# Designing a minibinder for pseudoazurin

The target is pseudoazurin from Alphaproteobacteria.

Target sequence: MKFKTVAAAALMSLAAMPALAETFEVKMLNRGETGNMVFEPRFVAAQVGDTVRFVPTDKGHSAESIDEMLPEGQEAFKGRINEEIEIELTAEGVMGVECKPHTALGMVMAIQVGDAPVPEGFLDVKLPRKAASTFEEIVDENLGES

Starting binder: GKATEEELQEAYPDLIQEIAENDENADTLDEIFDSDDDYDGEAGLKKIFRKLAKAFGEEDYYAYFLQ

All structures and binding outcomes here are predicted by computer, and none comes from an assay.

## The binder's helices and adjoining loop

Step 1. True or false: the Q9R/F33H/Y39F variant is predicted to bind less tightly than the starting design.

Result: True, far less tightly, and the starting design remains the current lead. In the lead, binder Gln9 on helix 1 lies against target Leu105 and hydrogen-bonds to Lys130, Phe33 on helix 2 rests on target Lys100 and Pro101, and loop residue Tyr39 grazes target Ala104. The variant has no reliable predicted placement. Arginine near a lysine may be repelled, and histidine is less hydrophobic than phenylalanine, but no single mutation can be blamed.

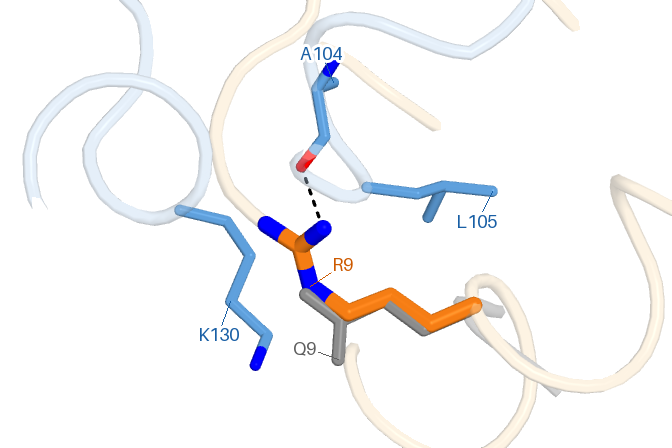
Q9R near target Ala104, Leu105 and Lys130, with the old side chain gray, the new one orange and target residues blue. Only one of the repeated predictions is pictured each time, with dashes for its possible hydrogen bonds; some don't hold up in repeat predictions, and the text doesn't count them.

Step 2. Is the binder predicted to bind better with P13K?

Result: Yes, better, and this variant becomes the current lead. Binder Lys13 lies against target Met37 and Leu105, as the proline did. Nearby, binder Tyr12 stops packing against target Pro101 and Leu105, and Ile16 leaves target Gly60, so contacts do not explain the gain. Removing a proline may steady helix 1, while lysine's hydrocarbon stem still covers the nonpolar patch.

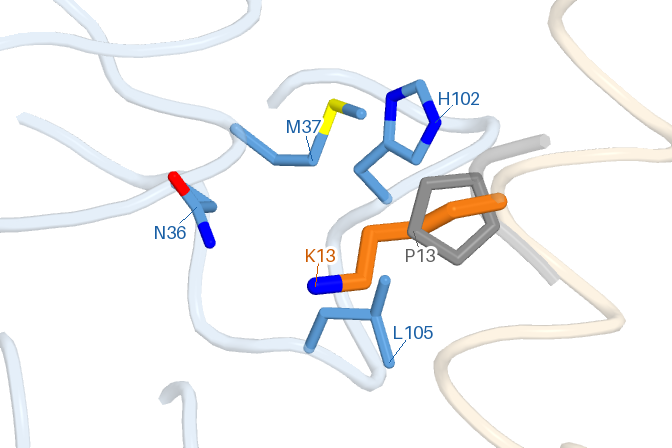
P13K beside target Asn36, Met37, His102 and Leu105.

Step 3. Should Y12T/A26V/D27S be considered a downgrade from the current lead in predicted binding?

Result: Yes, a large downgrade, and it is set aside. Binder Tyr12 hydrogen-bonds to the backbone of target Pro101, whereas the shorter threonine makes no lasting contact. On helix 2, Val26 sits more fully against target Ile81 than alanine did, but Ser27 gives up the salt bridge to target Arg80. The binder shifts, and its Ala20 loses a backbone hydrogen bond to target Asn82. The mutations' separate effects remain unresolved.

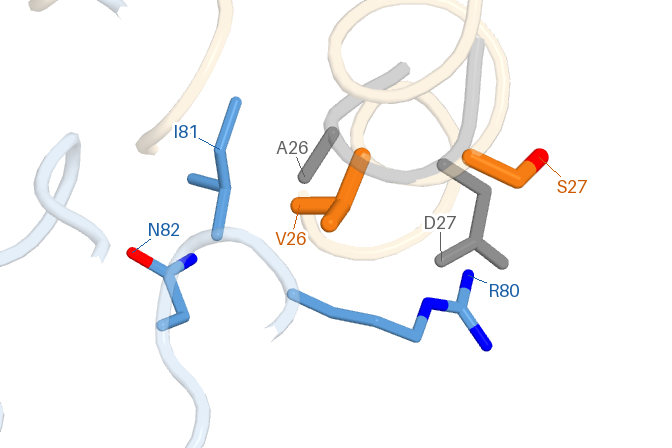
A26V and D27S beside target Arg80, Ile81 and Asn82.

Step 4. Characterise the predicted binding outcome of D30F.

Result: Severely impaired binding, so the current lead stands. Binder Asp30, on helix 2, nestles against target Arg80 and Ile81, forming a salt bridge to the first and a hydrogen bond to the backbone of the second. Phenylalanine can form neither bond. The binder docks differently, with Phe30 against target Asn30, Arg31, Asn36 and Met37, which suggests that the original site needs a small polar group.

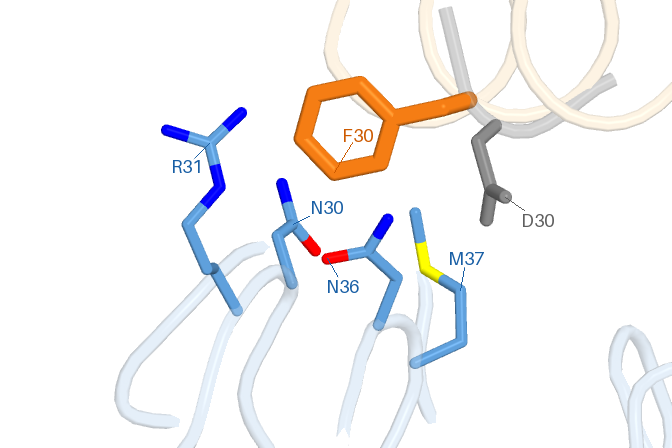
D30F near target Asn30, Arg31, Asn36 and Met37, with the old binder laid onto the new pose.

Step 5. What does A26S/L29Q/Y39S do to predicted affinity?

Result: It reduces it sharply, and the mutations are dropped. In the current lead, binder Leu29 rests on target Ile81, Ala26 skims target Ile81 and Asn82, and Tyr39 brushes target Pro128. The variant cannot be placed with confidence. Polar side chains may suit Ile81 poorly, or the loop may miss its aromatic ring; this step cannot tell which.

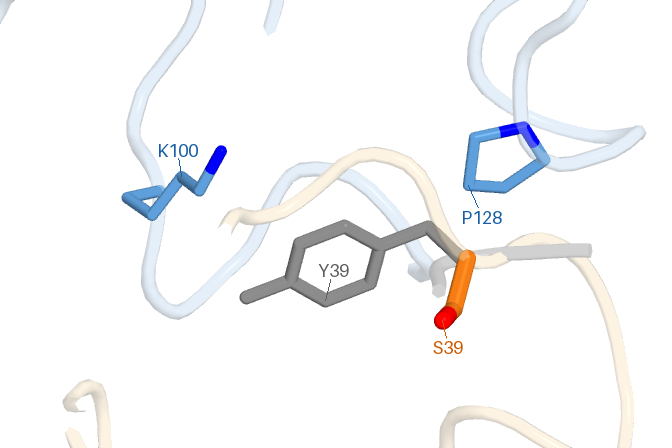
Y39S near target Lys100 and Pro128, with the variant laid onto the earlier design's pose.

## The binder loop facing target Glu98 and Pro128

Step 6. Is the D38Y variant predicted to bind better than, worse than or the same as the current lead?

Result: Better, and it takes over as the current lead. Binder Asp38 only grazes target Lys126. Tyrosine reaches across target Glu98, Lys100, Thr103, Leu127 and Pro128 and hydrogen-bonds to Glu98. Binder Ser35 also gains a backbone hydrogen bond to target Lys100, although Ala20 loses its bond to target Asn82. The ring probably helps by covering unused surface while offering a donor to the glutamate.

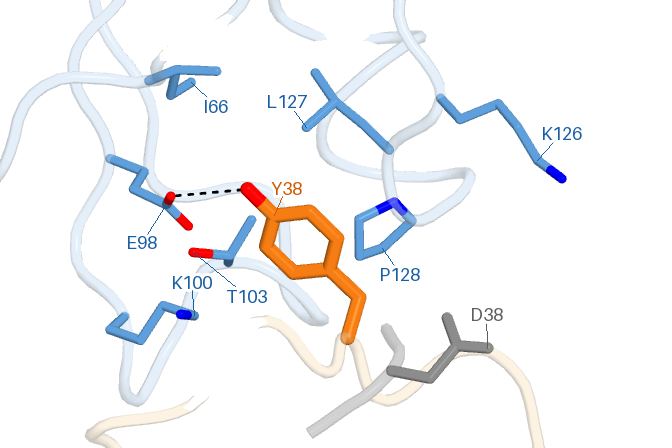
D38Y among target Ile66, Glu98, Lys100, Thr103, Lys126, Leu127 and Pro128.

Step 7. True or false: the Y38W variant is predicted to bind less tightly than the current lead.

Result: True, less tightly, so Tyr38 stays. Tryptophan touches the same target residues and also hydrogen-bonds to Glu98, while binder Gln9 gains a hydrogen bond to target Lys130. These contacts do not account for the decline, though the larger double ring may fit less comfortably.

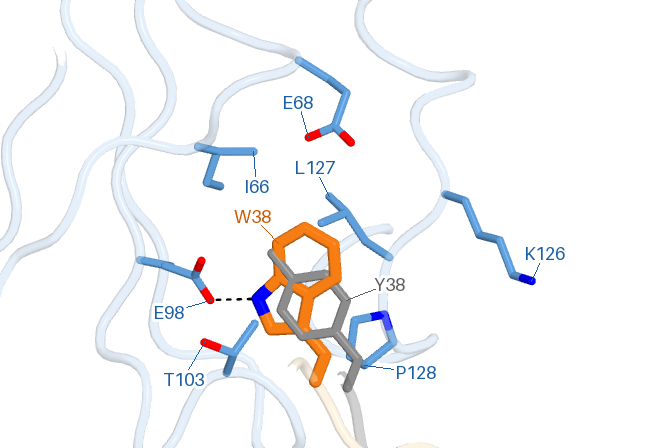
Y38W among target Ile66, Glu68, Glu98, Thr103, Lys126, Leu127 and Pro128.

## The target-facing sides of helices 1 and 2

Step 8. Is the binder predicted to bind better with Y12D?

Result: No, far worse, and Tyr12 is kept. Aspartate scarcely reaches target Pro101, and the hydrogen bond to that backbone disappears. In the binder's loop, Tyr38 loses its packing against target Glu98 and Leu127, and Ser35 its bond to target Lys100. New contacts from binder Gln9 and Tyr39 do not compensate. Since threonine also loses the Pro101 bond, position 12 seems to need tyrosine's reach.

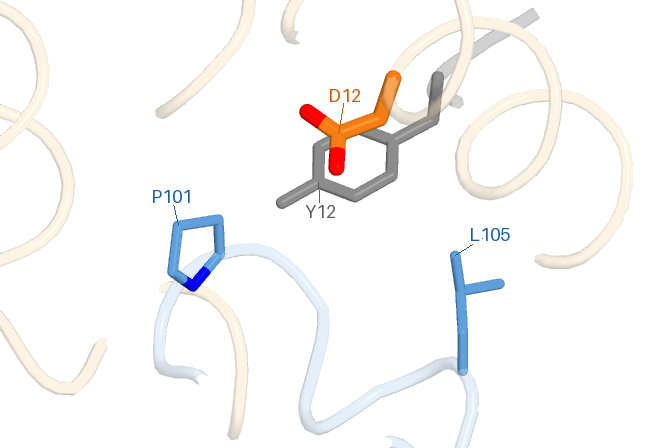
Y12D beside target Pro101 and Leu105.

Step 9. Should A20W be considered a predicted downgrade from the current lead?

Result: Yes, a steep one, and it is discarded. Binder Ala20, late in helix 1, sits against target Lys59. With tryptophan there, no dependable binding arrangement emerges. A likely reason is that the helix runs too close to the target to admit so large a side chain.

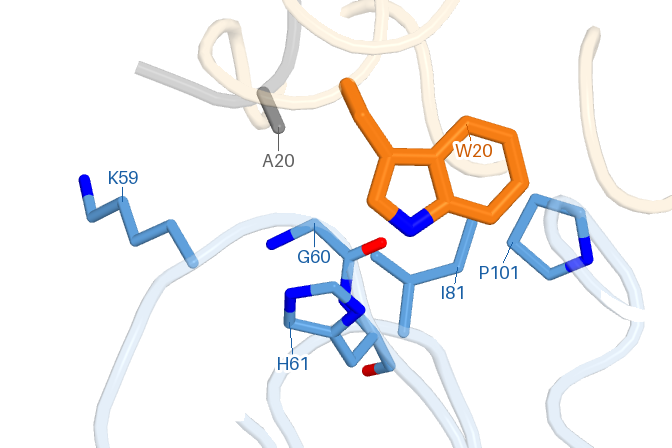
A20W near target Lys59, Gly60, His61, Ile81 and Pro101.

Step 10. Characterise the predicted binding outcome of E5Y/A26E/L29I.

Result: Improved binding, and all three mutations enter the current lead. Binder position 5, on helix 1, trades a salt bridge with target Arg129 for tyrosine packing against Lys130. Glu26 goes beyond alanine's light touch, lying on target Ile81 and hydrogen-bonding to Asn82, while Ile29 keeps leucine's contact with Ile81. Binder Ile16 regains target Gly60, and Ala20 recovers its backbone bond to Asn82. Packing between binder Ala20 and target Lys59, and between binder Tyr38 and target Lys100, is lost. A closer fit around Ile81 and Asn82 may contribute, but the credit belongs to the set.

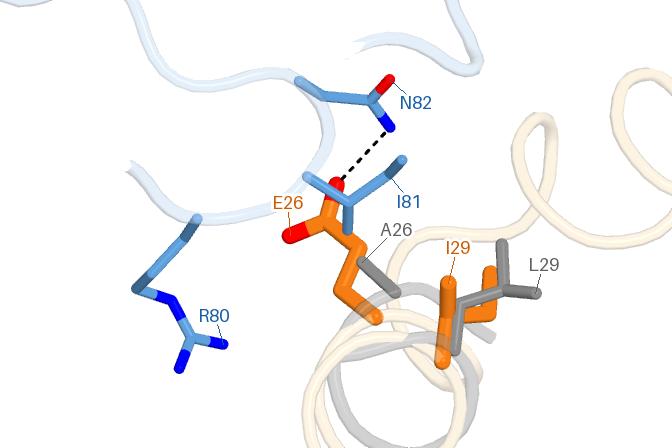
A26E and L29I beside target Arg80, Ile81 and Asn82.

## Target arginines and nearby binder residues

Step 11. What does D40Q do to predicted affinity?

Result: It lowers it greatly, so Asp40 stays. This binder loop residue lies against target Pro128 and Arg129, forming both a salt bridge and a hydrogen bond to the backbone of Arg129. Glutamine merely brushes target Leu127 and Pro128, and binder Ile16 loses contact with target His102. A short, negatively charged side chain appears suited to holding the arginine and its backbone together.

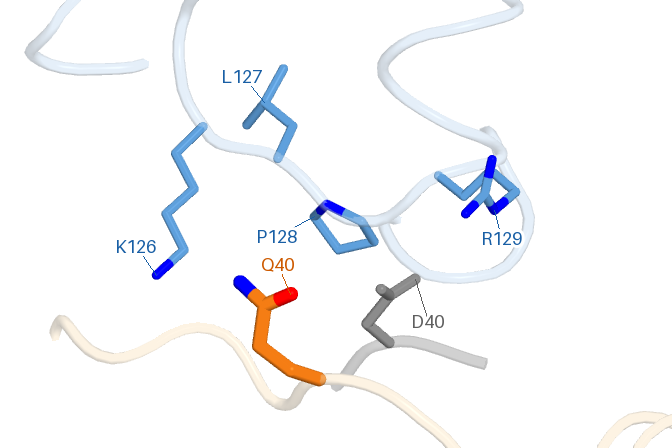
D40Q near target Lys126, Leu127, Pro128 and Arg129.

Step 12. Is D27S alone better than, worse than or the same as the current lead in predicted binding?

Result: About the same, and the lead is unchanged. Binder Ser27 loses the salt bridge to target Arg80 and makes no persistent contact in its place. The bridge may be dispensable because binder Asp30 also pairs with that arginine. This hints that the loss in step 3 owes more to the other mutations, although the lead has changed since then.

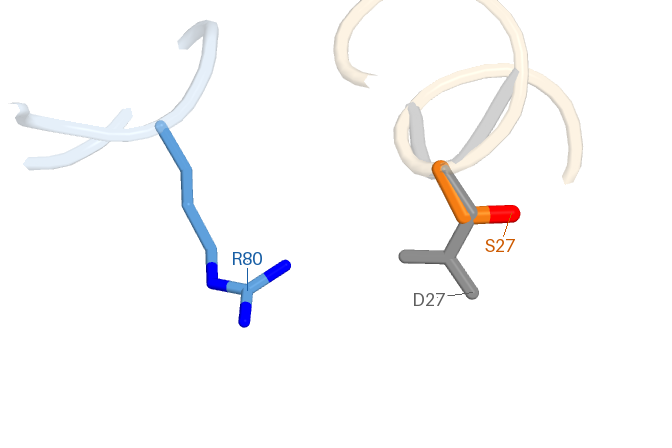
D27S beside target Arg80.

Step 13. True or false: the Y39A variant is predicted to bind less tightly than the current lead.

Result: True, much less tightly, and Tyr39 is retained. Both tyrosine and alanine only skim target Ala104 and Pro128, so direct contacts offer no explanation. The tyrosine may instead support the binder's own loop, positioning its neighbours Tyr38 and Asp40.

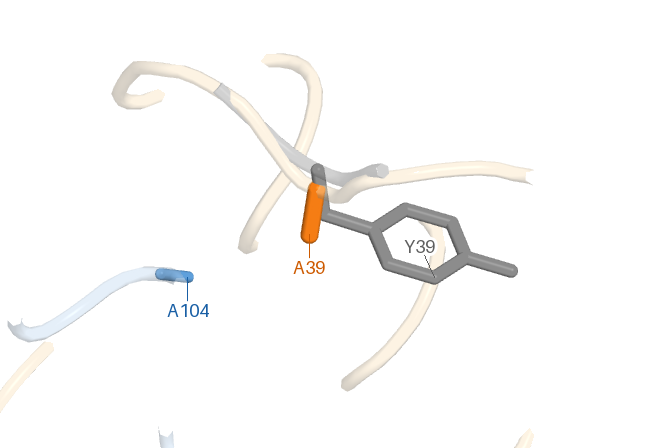
Y39A beside target Ala104.

Step 14. Is the binder predicted to bind better with F33Y/Y39F/D40T?

Result: No, far worse, and none of these is carried forward. Binder Tyr33 rests on target Lys100 and Pro101 just as phenylalanine does, and Phe39 still grazes target Ala104, though no longer Pro128. Thr40 keeps contact with Pro128 but loses its hold on target Arg129, while binder Ile16 leaves Pro101. The loss at Arg129 echoes D40Q and is a plausible cause, but the other mutations may contribute.

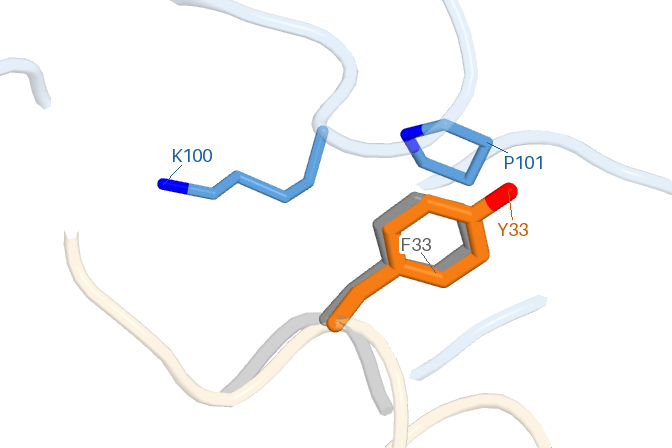
F33Y beside target Lys100 and Pro101.

## Around target Lys59, Ile81 and Asn82

Step 15. Should A20G be considered a predicted downgrade from the current lead?

Result: No, essentially a lateral move, and Ala20 stays. This binder position hydrogen-bonds to target Asn82 through its backbone, which glycine does equally well. Taken with A20W, this suggests that the side chain mainly needs to be small.

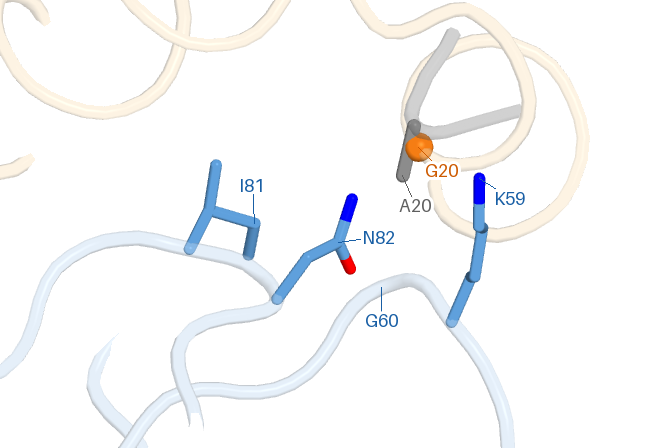
A20G near target Lys59, Gly60, Ile81 and Asn82.

Step 16. Characterise the predicted binding outcome of E21Q.

Result: Essentially unchanged binding, so the current lead stands. Binder Glu21, at the end of helix 1, hardly reaches target Lys59, whereas glutamine lies against it. Neither the closer contact nor the lost charge seems to matter much, perhaps because binder Asp23 already supplies a salt bridge to that lysine.

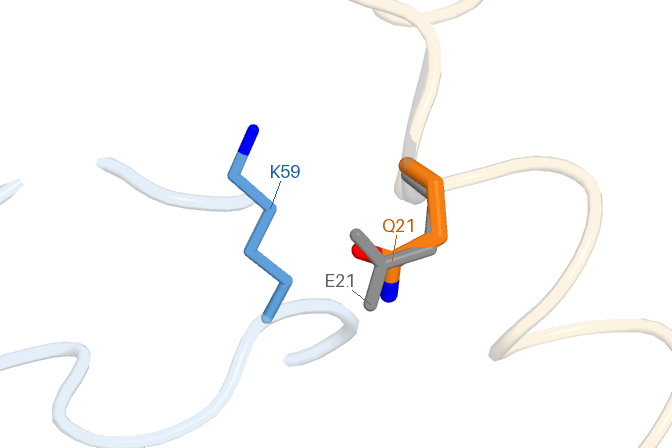
E21Q beside target Lys59.

Step 17. What does D30R do to predicted affinity?

Result: It reduces it heavily, and Asp30 is kept. Binder Arg30 abandons target Arg80 and Ile81, instead forming a salt bridge with target Glu64 and a hydrogen bond to the backbone of Gly79. Binder Ala20 loses its bond to target Asn82, and Glu26 comes off Ile81. Like phenylalanine, arginine is probably too large for the original site, and its charge may also repel Arg80.

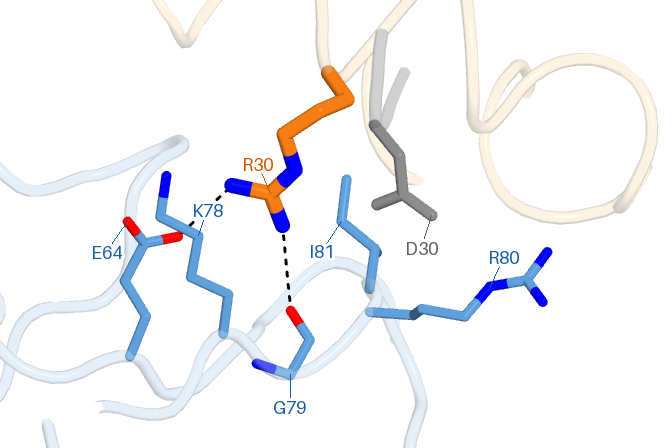
D30R among target Glu64, Lys78, Gly79, Arg80 and Ile81.

Step 18. Is E26Q/D30N/D37E better than, worse than or the same as the current lead in predicted binding?

Result: About the same, so it does not replace the lead. Binder Gln26 stays on target Ile81 but loses the hydrogen bond to Asn82, and loop residue Glu37 grazes target Lys100 as aspartate did. Binder Asn30 gives up the salt bridge yet still packs against target Arg80 and Ile81 and bonds to the Ile81 backbone. Size and that hydrogen bond therefore seem more important than charge at position 30, unless the other mutations mask a cost.

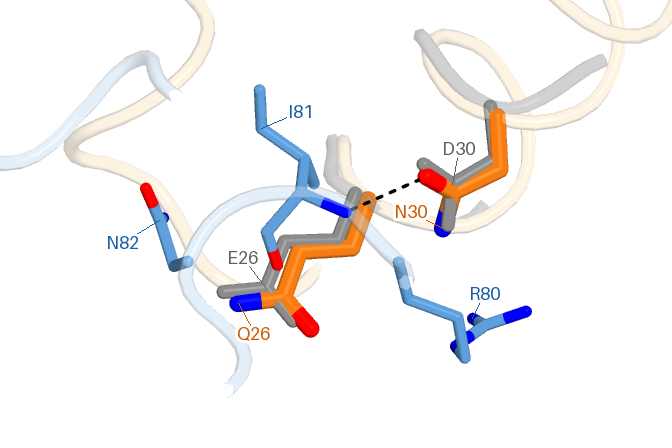
D30N and E26Q beside target Arg80, Ile81 and Asn82.

## What pseudoazurin wants from a binder

The best design is the lead from step 10, carrying E5Y/P13K/A26E/L29I/D38Y. It is predicted to bind far better than the starting design, with a confidently modelled interface.

Final binder: GKATYEELQEAYKDLIQEIAENDENEDTIDEIFDSDDYYDGEAGLKKIFRKLAKAFGEEDYYAYFLQ

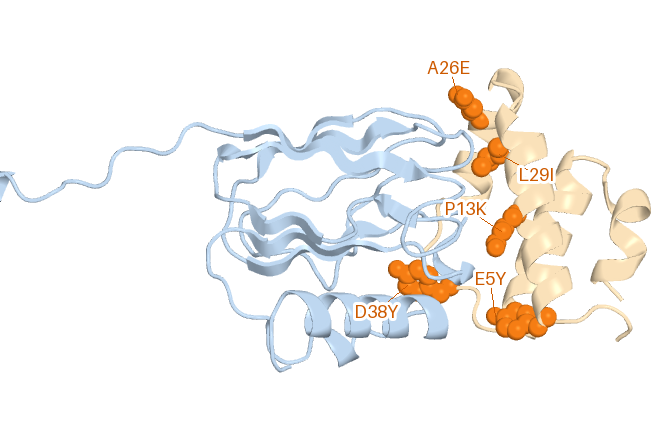
The whole final complex, with the target pale blue, the binder pale orange and side chains that differ from the start as orange spheres.

On the binder's helix 1, the predictions favor Tyr12 reaching the backbone of target Pro101, lysine over proline at position 13 beside target Met37 and Leu105, and a small residue at 20. On helix 2, they favor a short hydrogen-bonding side chain at 30, aspartate or probably asparagine, against the backbone of target Ile81. Tyr5, Glu26 and Ile29 are favored as a group. Binder Ile16 and Phe33 supply nonpolar packing around target Pro101, although neither is tested alone.

In the binder's loop, the predictions favor tyrosine over aspartate or tryptophan at 38, between target Glu98 and Pro128, along with Tyr39 despite its slight contact and Asp40 against target Arg129. Negative charge appears optional at binder positions 21 and 27, each tested separately.

The changes to avoid, according to these predictions, are bulky side chains at binder positions 20 and 30, shortening Tyr12 or Tyr39, and replacing Asp40 with a residue that lets go of target Arg129.